# Substitutions in a minibinder against EACC1

The target is effector-associated constant component EACC1, from Streptomyces.

Target sequence: MGEVEGLGEGMRIRIETTADEGQGALSDLYKWLRLDADVRRQATMEMVPCGKPGVTMGTVEVIDMFLSQGFSALNLAMSYAAWRAARPAAPPITITVTATGQPLTVDDASQETIRRIVEALQAASAADQAERQVEAGDEAGTSP

Starting binder sequence: DYILEKEVIIEDEKGNKVKFRLTAYYNKHYILLKFQNGKDVIGLFYKDGKLTSLFDSNYSKDFKKMVDKILKEAKEEIKYIEKLKKQ

Predicted complex (target, then binder):
Amino acid sequence: MGEVEGLGEGMRIRIETTADEGQGALSDLYKWLRLDADVRRQATMEMVPCGKPGVTMGTVEVIDMFLSQGFSALNLAMSYAAWRAARPAAPPITITVTATGQPLTVDDASQETIRRIVEALQAASAADQAERQVEAGDEAGTSP
Amino acid sequence: DYILEKEVIIEDEKGNKVKFRLTAYYNKHYILLKFQNGKDVIGLFYKDGKLTSLFDSNYSKDFKKMVDKILKEAKEEIKYIEKLKKQ
């Protein structure tokens, strides 16, 4: 991480499925997200092989996605919902924020699921706490 | 599965022309519409003749006043997309 780290950087997430038979669905989601201009405008993404030593069944992949600072969580959530609505039987997928390891598993396209994705991403980006980031140091008791 | 993106202009109650980015995600089973103006975003899900709102935004009062006009525009866009799907 060297180009836009440190200050005003974005957020890295991983999108995956726990079901082996879900790899086709995940690849399809990746192709879908790449077609969505609103997502591509605010994110870079690639399918990354999960090439852990000892994996003997074919390639298991995840979507490794970097969301630029200022990304719209709703754009990503809506794109997912569009994809999911056409594929209600597809296995659940899990979105994990790399920095916190906090997973969110979703399996439908409901309004509640869209809200859950938005809230998880916004909470992880600390967007609601941007003006409160100085609070991270107040527990050190430096203030009178 | 298809993504259609365009700008639409909707007049508010004062006659001002307000520009929205319209994104439509559709296939043979459904249509999902997204109208966005700045931070205000409304989602609409259409399947089997039923239109359901997918928004939970409390952004602006001006946007809330435009919801009925947006729904009217959405119904026209749905008719257009339904014709595209039959070709």

All structures and binding effects described here are computed predictions, not measurements.

## 1. S57K

Binder S57 sits in a loop and has no stable contact with the target. With lysine there, predicted binding is essentially unchanged. The longer, positively charged side chain finds no lasting partner either, and the starting sequence remains the working design.

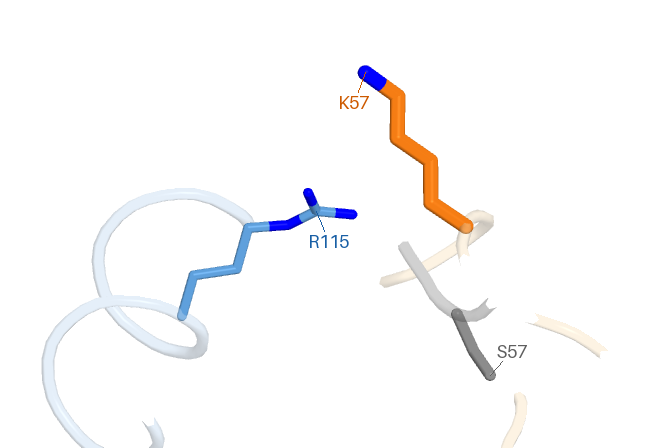
S57K near target R115, with the old binder overlaid on the new pose (old side chain gray, new orange, target residues blue). Here and below, any dashes link polar atoms that lie close in one sampled model; the discussion ignores those that don't recur across predictions.

## 2. D1E

The binder's N-terminal D1 rests against target W32 and forms a salt bridge with R87, close to the like-charged D28. The predicted effect is neutral. Glutamate lies against target W32 and A86, losing both the salt bridge and the nearby repulsion, changes that may cancel. D1 stays.

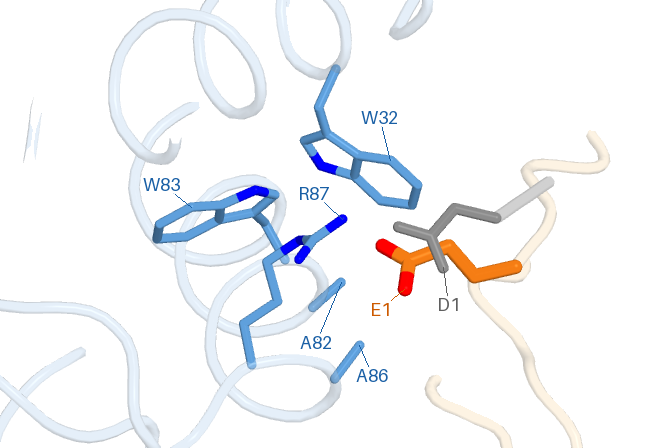
D1E with target W32, A82, W83, A86 and R87.

## 3. F55S

F55, on the binder's fifth strand, only grazes target Q111. Serine leaves the modelled interface about as good as before and is not adopted. It makes no persistent contact, while binder K34 settles against target D38. The ring seems to contribute little in this pose.

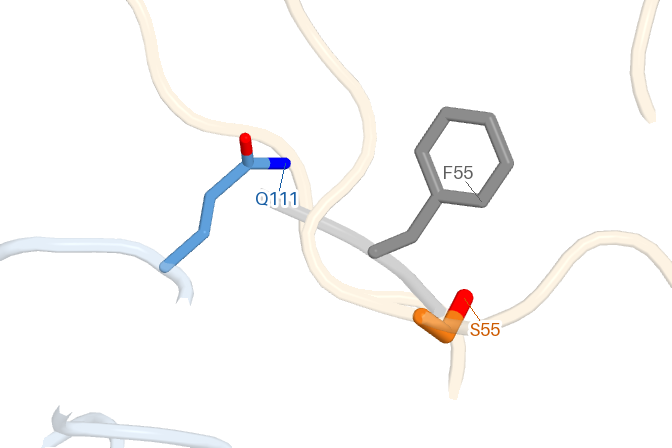
F55S beside target Q111.

## 4. D1E+Y2F

This step pairs the substitution at D1, which touches target W32 and R87, with one at Y2, a first-strand residue that brushes W32. Predicted binding holds level. E1 keeps the salt bridge but leaves W32, and F2 has no stable contact. Neither is carried forward.

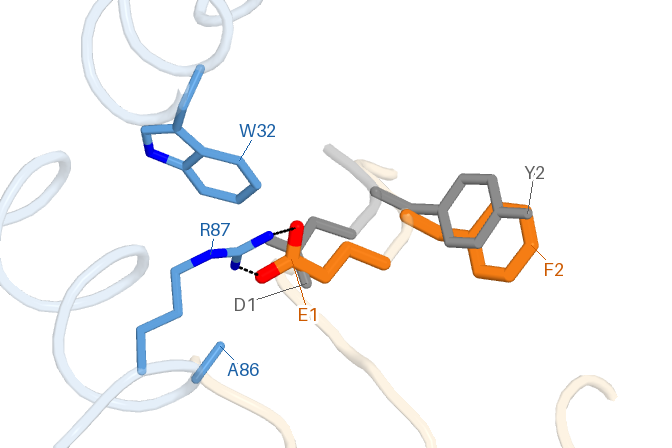
D1E+Y2F with target W32, A86 and R87.

## 5. L32F

Binder L32, on the third strand, nestles against M78 and A82 in a target helix. Phenylalanine has little predicted effect, so leucine stays. The ring retains only A82, and the pose shifts: binder K34 gains a salt bridge to target D36, while binder I3 leaves target W32 and D36. The extra bulk appears to be accommodated by trading contacts.

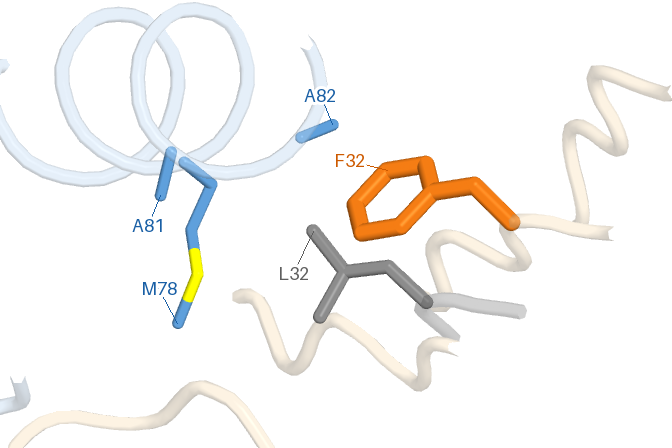
L32F with target M78, A81 and A82.

## 6. N27S

N27 lies in a binder loop, in marginal contact with target A86. Serine is predicted to improve binding and enters the working design. S27 has no steady partner, but binder Q36 gains a hydrogen bond to target N75. The benefit may be indirect, with a smaller loop residue letting the sheet settle differently.

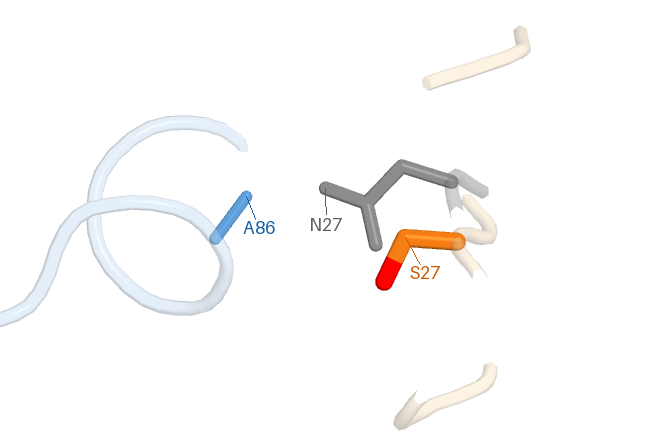
N27S near target A86.

## 7. G43V+F55L

Binder G43, on the fourth strand, just reaches target M78, and binder F55 now lies against target L74, I114, R115 and V118. The modelled interface deteriorates sharply, and the pair is dropped. No reliable pose emerges. Valine might crowd M78, or leucine might fill the ring's space poorly, but this step cannot separate the two.

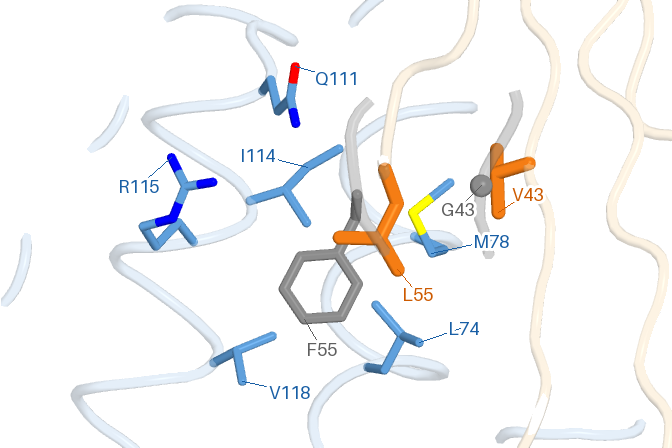
G43V+F55L with target L74, M78, Q111, I114, R115 and V118.

## 8. Q36E

Q36, on the binder's third strand, hydrogen-bonds to target N75. The glutamate variant is expected to be a weaker binder and is set aside. The bond disappears and a negative charge arrives near target D38, both probably costly. Binder I3 also loses its packing against target D36.

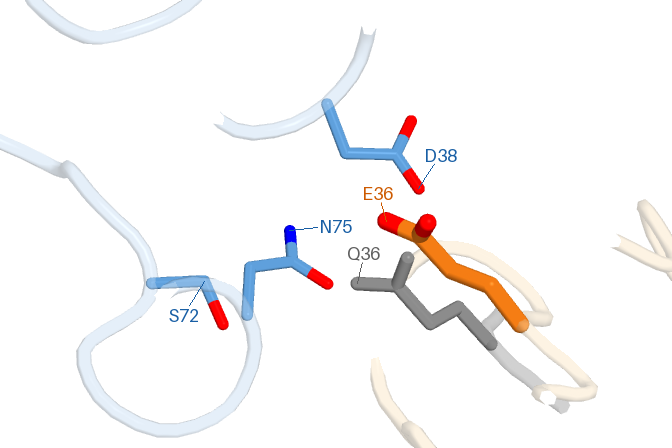
Q36E with target D38, S72 and N75.

## 9. K34Q

On the same strand, binder K34 forms a salt bridge with target D38, hydrogen-bonds to N75 and leans on M78. Predicted binding is greatly reduced, so lysine stays. The variant cannot be placed with confidence. Shorter and uncharged, glutamine presumably cannot span these partners or offset the charge of D38.

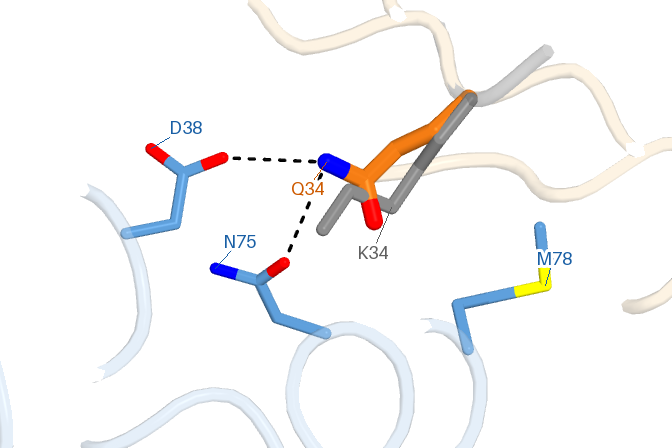
K34Q with target D38, N75 and M78.

## 10. Q36H

Histidine replaces the binder glutamine that bonds to target N75. The predicted effect is negative, and Q36 is retained. H36 rests against target D38 without making that bond. Since glutamate loses it too, the missing hydrogen bond is a likelier shared cause than charge alone.

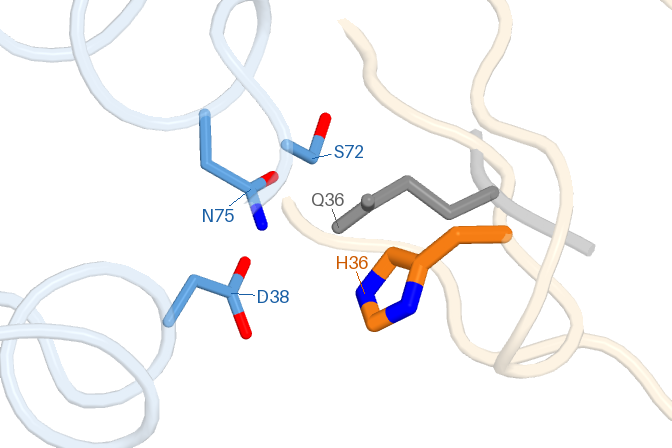
Q36H with target D38, S72 and N75.

## 11. Y25F

Binder Y25, on the second strand, sits among target W32, D36, S79 and A82 and hydrogen-bonds to D36. Removing its hydroxyl is predicted to impair binding, and tyrosine stays. F25 still touches W32 and D36 but loses the bond and the other packing, suggesting that the hydroxyl helps seat the ring.

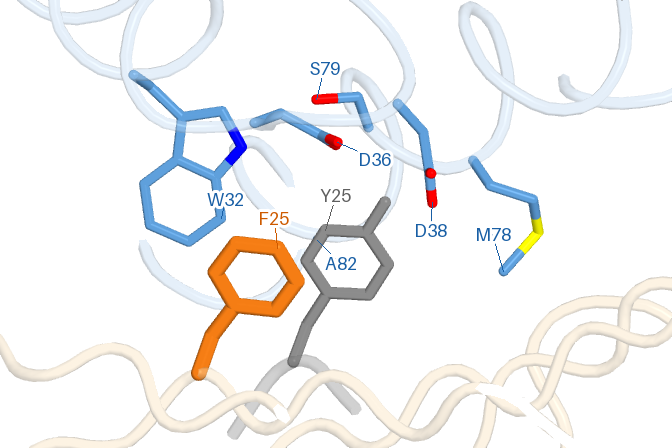
Y25F with target W32, D36, D38, M78, S79 and A82.

## 12. Y30P+S57K

Binder loop residue Y30 hydrogen-bonds to the backbone of target A82 and covers A85 and A86, while binder S57 has no regular partner. The modelled interface improves greatly, and both substitutions join the working design.

P30 only skims target A85 and A109, and K57 lies against target Q122. Binder F45 gains packing with target S110 and I114, and binder T52 with Q111, although some other contacts lapse. Proline may stiffen the loop and reseat the sheet. S57K alone is neutral in step 1, but that background differs and Y30P is never isolated, so the gain belongs to the pair.

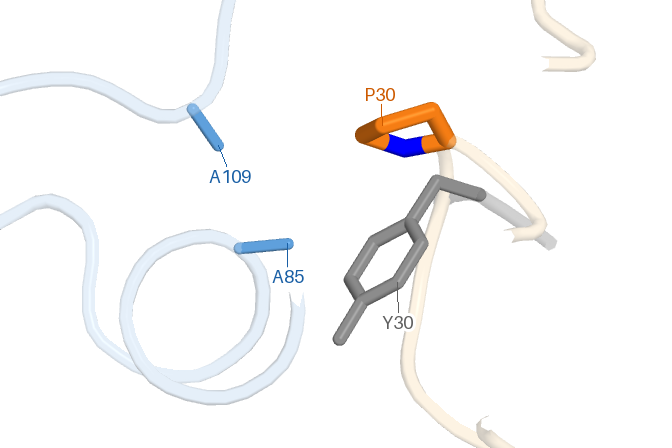
Y30P near target A85 and A109, with the old binder overlaid on the new pose.

## 13. S27N+P30K

Both binder loop residues touch the target lightly, S27 at A82 and A85, and P30 at A85 and A109. This variant is expected to be a much weaker binder and is not kept. N27 grazes A85 and K30 bonds to the A109 backbone, while binder D56 loses its bond to the target L74 backbone. Loop shape may matter more than an added hydrogen bond, though either substitution could be responsible.

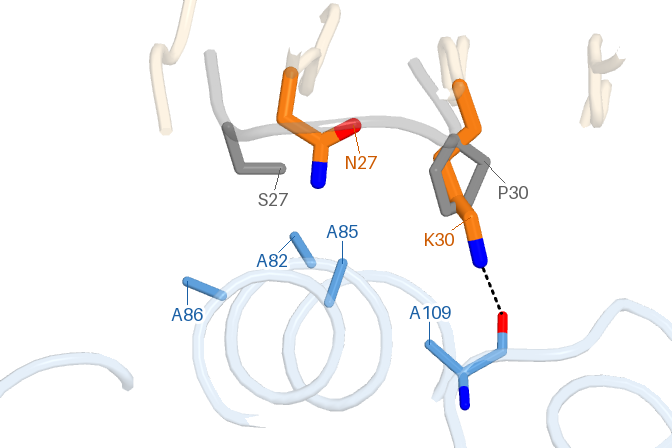
S27N+P30K with target A82, A85, A86 and A109.

## 14. L32V

Binder L32 now fits against target M78, A81 and A82. With valine, the predicted effect is strongly negative, and leucine remains. V32 reaches only A82, the pose moves, and binder F45 and T52 lose packing around target Q111. Phenylalanine also keeps only A82 yet is tolerated in step 5, so insufficient bulk may matter more than those particular contacts.

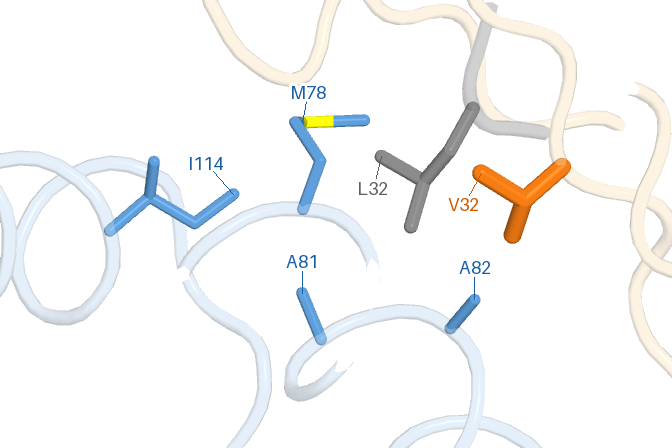
L32V with target M78, A81, A82 and I114.

## 15. F55L

In the working design, F55 makes only glancing contact with target L74 and V118. Leucine reduces predicted binding and is rejected. L55 has no lasting contact, and its binder neighbours L54 and D56 lose interactions with target R115 and S72, respectively. Because serine is tolerated in step 3, any role for the ring in positioning this segment probably depends on the background.

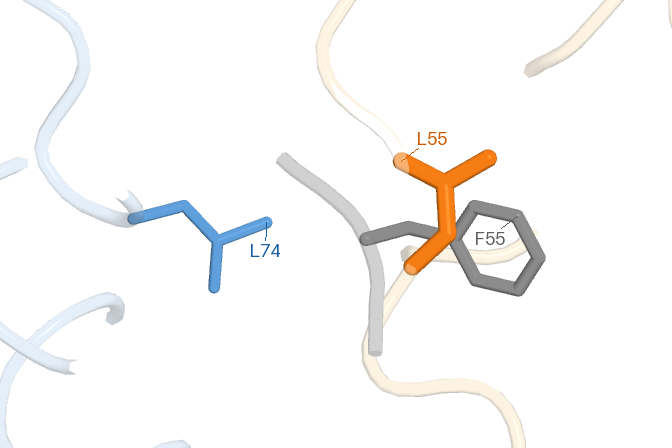
F55L beside target L74.

## 16. L44F

L44, on the binder's fourth strand, scarcely reaches target M78. Predicted binding is improved, and F44 enters the working design. Its own contact with M78 stays marginal and does not explain the gain. Binder S53 adds a backbone hydrogen bond to target R115, and binder L54 now meets M78, so the ring may act by adjusting the adjacent strand.

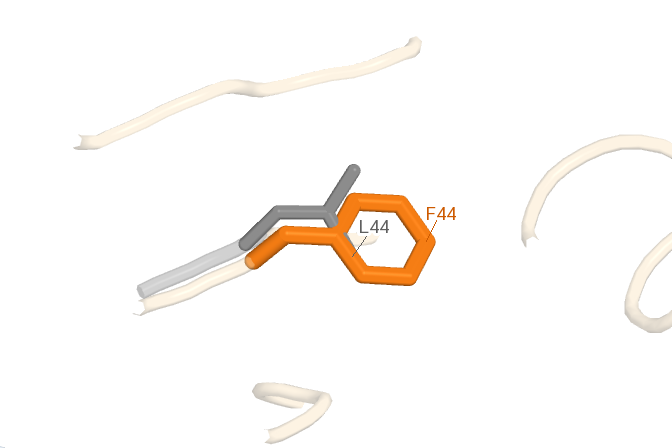
L44F, with no target residue near enough to be drawn.

## 17. D56E

Binder loop residue D56 hydrogen-bonds to target S72 and Q122 and rests on L74. The modelled interface is neither better nor worse with glutamate, so D56 stays. E56 keeps S72 and L74 but exchanges the Q122 bond for bonds to the backbone of target A73 and L74, apparently an even trade.

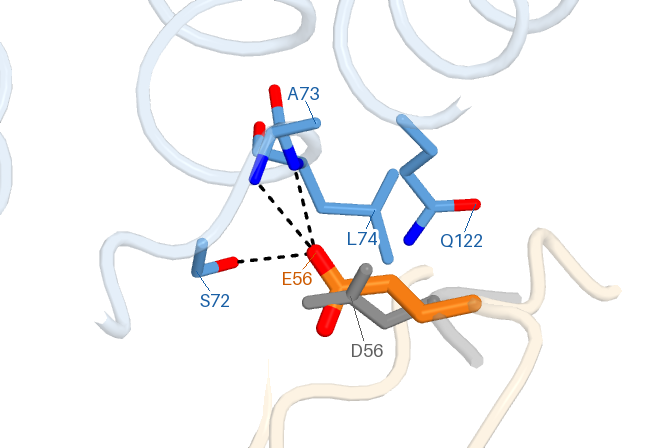
D56E with target S72, A73, L74 and Q122.

## 18. D1A+I42Q

Binder D1 touches target W32 and A86 and pairs with R87, while I42, on the binder's fourth strand, brushes target L74. Predicted binding is about the same, and neither substitution is adopted. A1 retains only W32, and the new glutamine remains peripheral. The terminal salt bridge appears dispensable, as in step 2.

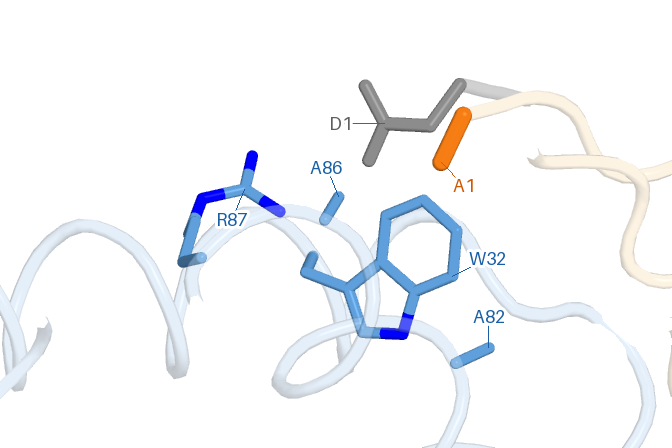
D1A with target W32, A82, A86 and R87.

## The final design and what the target favors

The best design overall comes from step 16. It carries N27S+Y30P+L44F+S57K, has a confidently modelled interface and is expected to be a much stronger binder than the start.

Final binder sequence: DYILEKEVIIEDEKGNKVKFRLTAYYSKHPILLKFQNGKDVIGFFYKDGKLTSLFDKNYSKDFKKMVDKILKEAKEEIKYIEKLKKQ

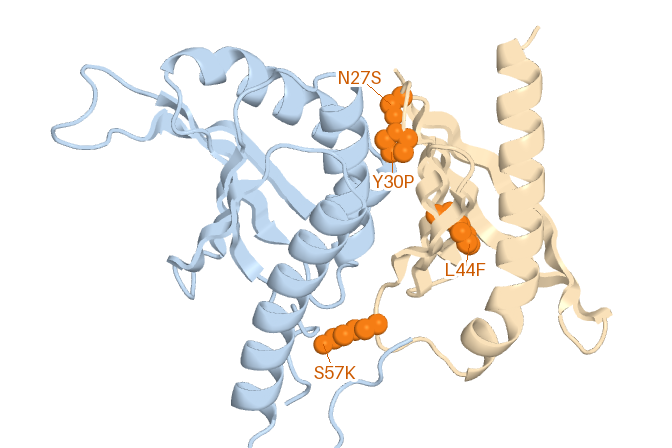
The final complex, with the target pale blue, the binder pale orange and side chains that differ from the start as orange spheres.

The predictions favor a precise polar centre on the binder's sheet: lysine at 34 for target D38 and N75, glutamine at 36 for N75, and tyrosine at 25, with its hydroxyl, for target D36. Beside it, binder position 32 does best with a hydrophobic side chain of at least leucine's size, facing target M78, A81 and A82. Binder F45 and L54 extend the packing toward target Q111 and I114, though neither is varied here.

Positions with little direct contact also count. The predictions favor binder S27, P30 together with K57, and phenylalanine at 44 and, in the later background, 55. Binder positions 1 and 56 tolerate the substitutions tried.

In the binder, the predictions argue against neutralizing K34, putting an acid or histidine at 36, removing the Y25 hydroxyl, shortening L32, or introducing S27N+P30K or G43V+F55L.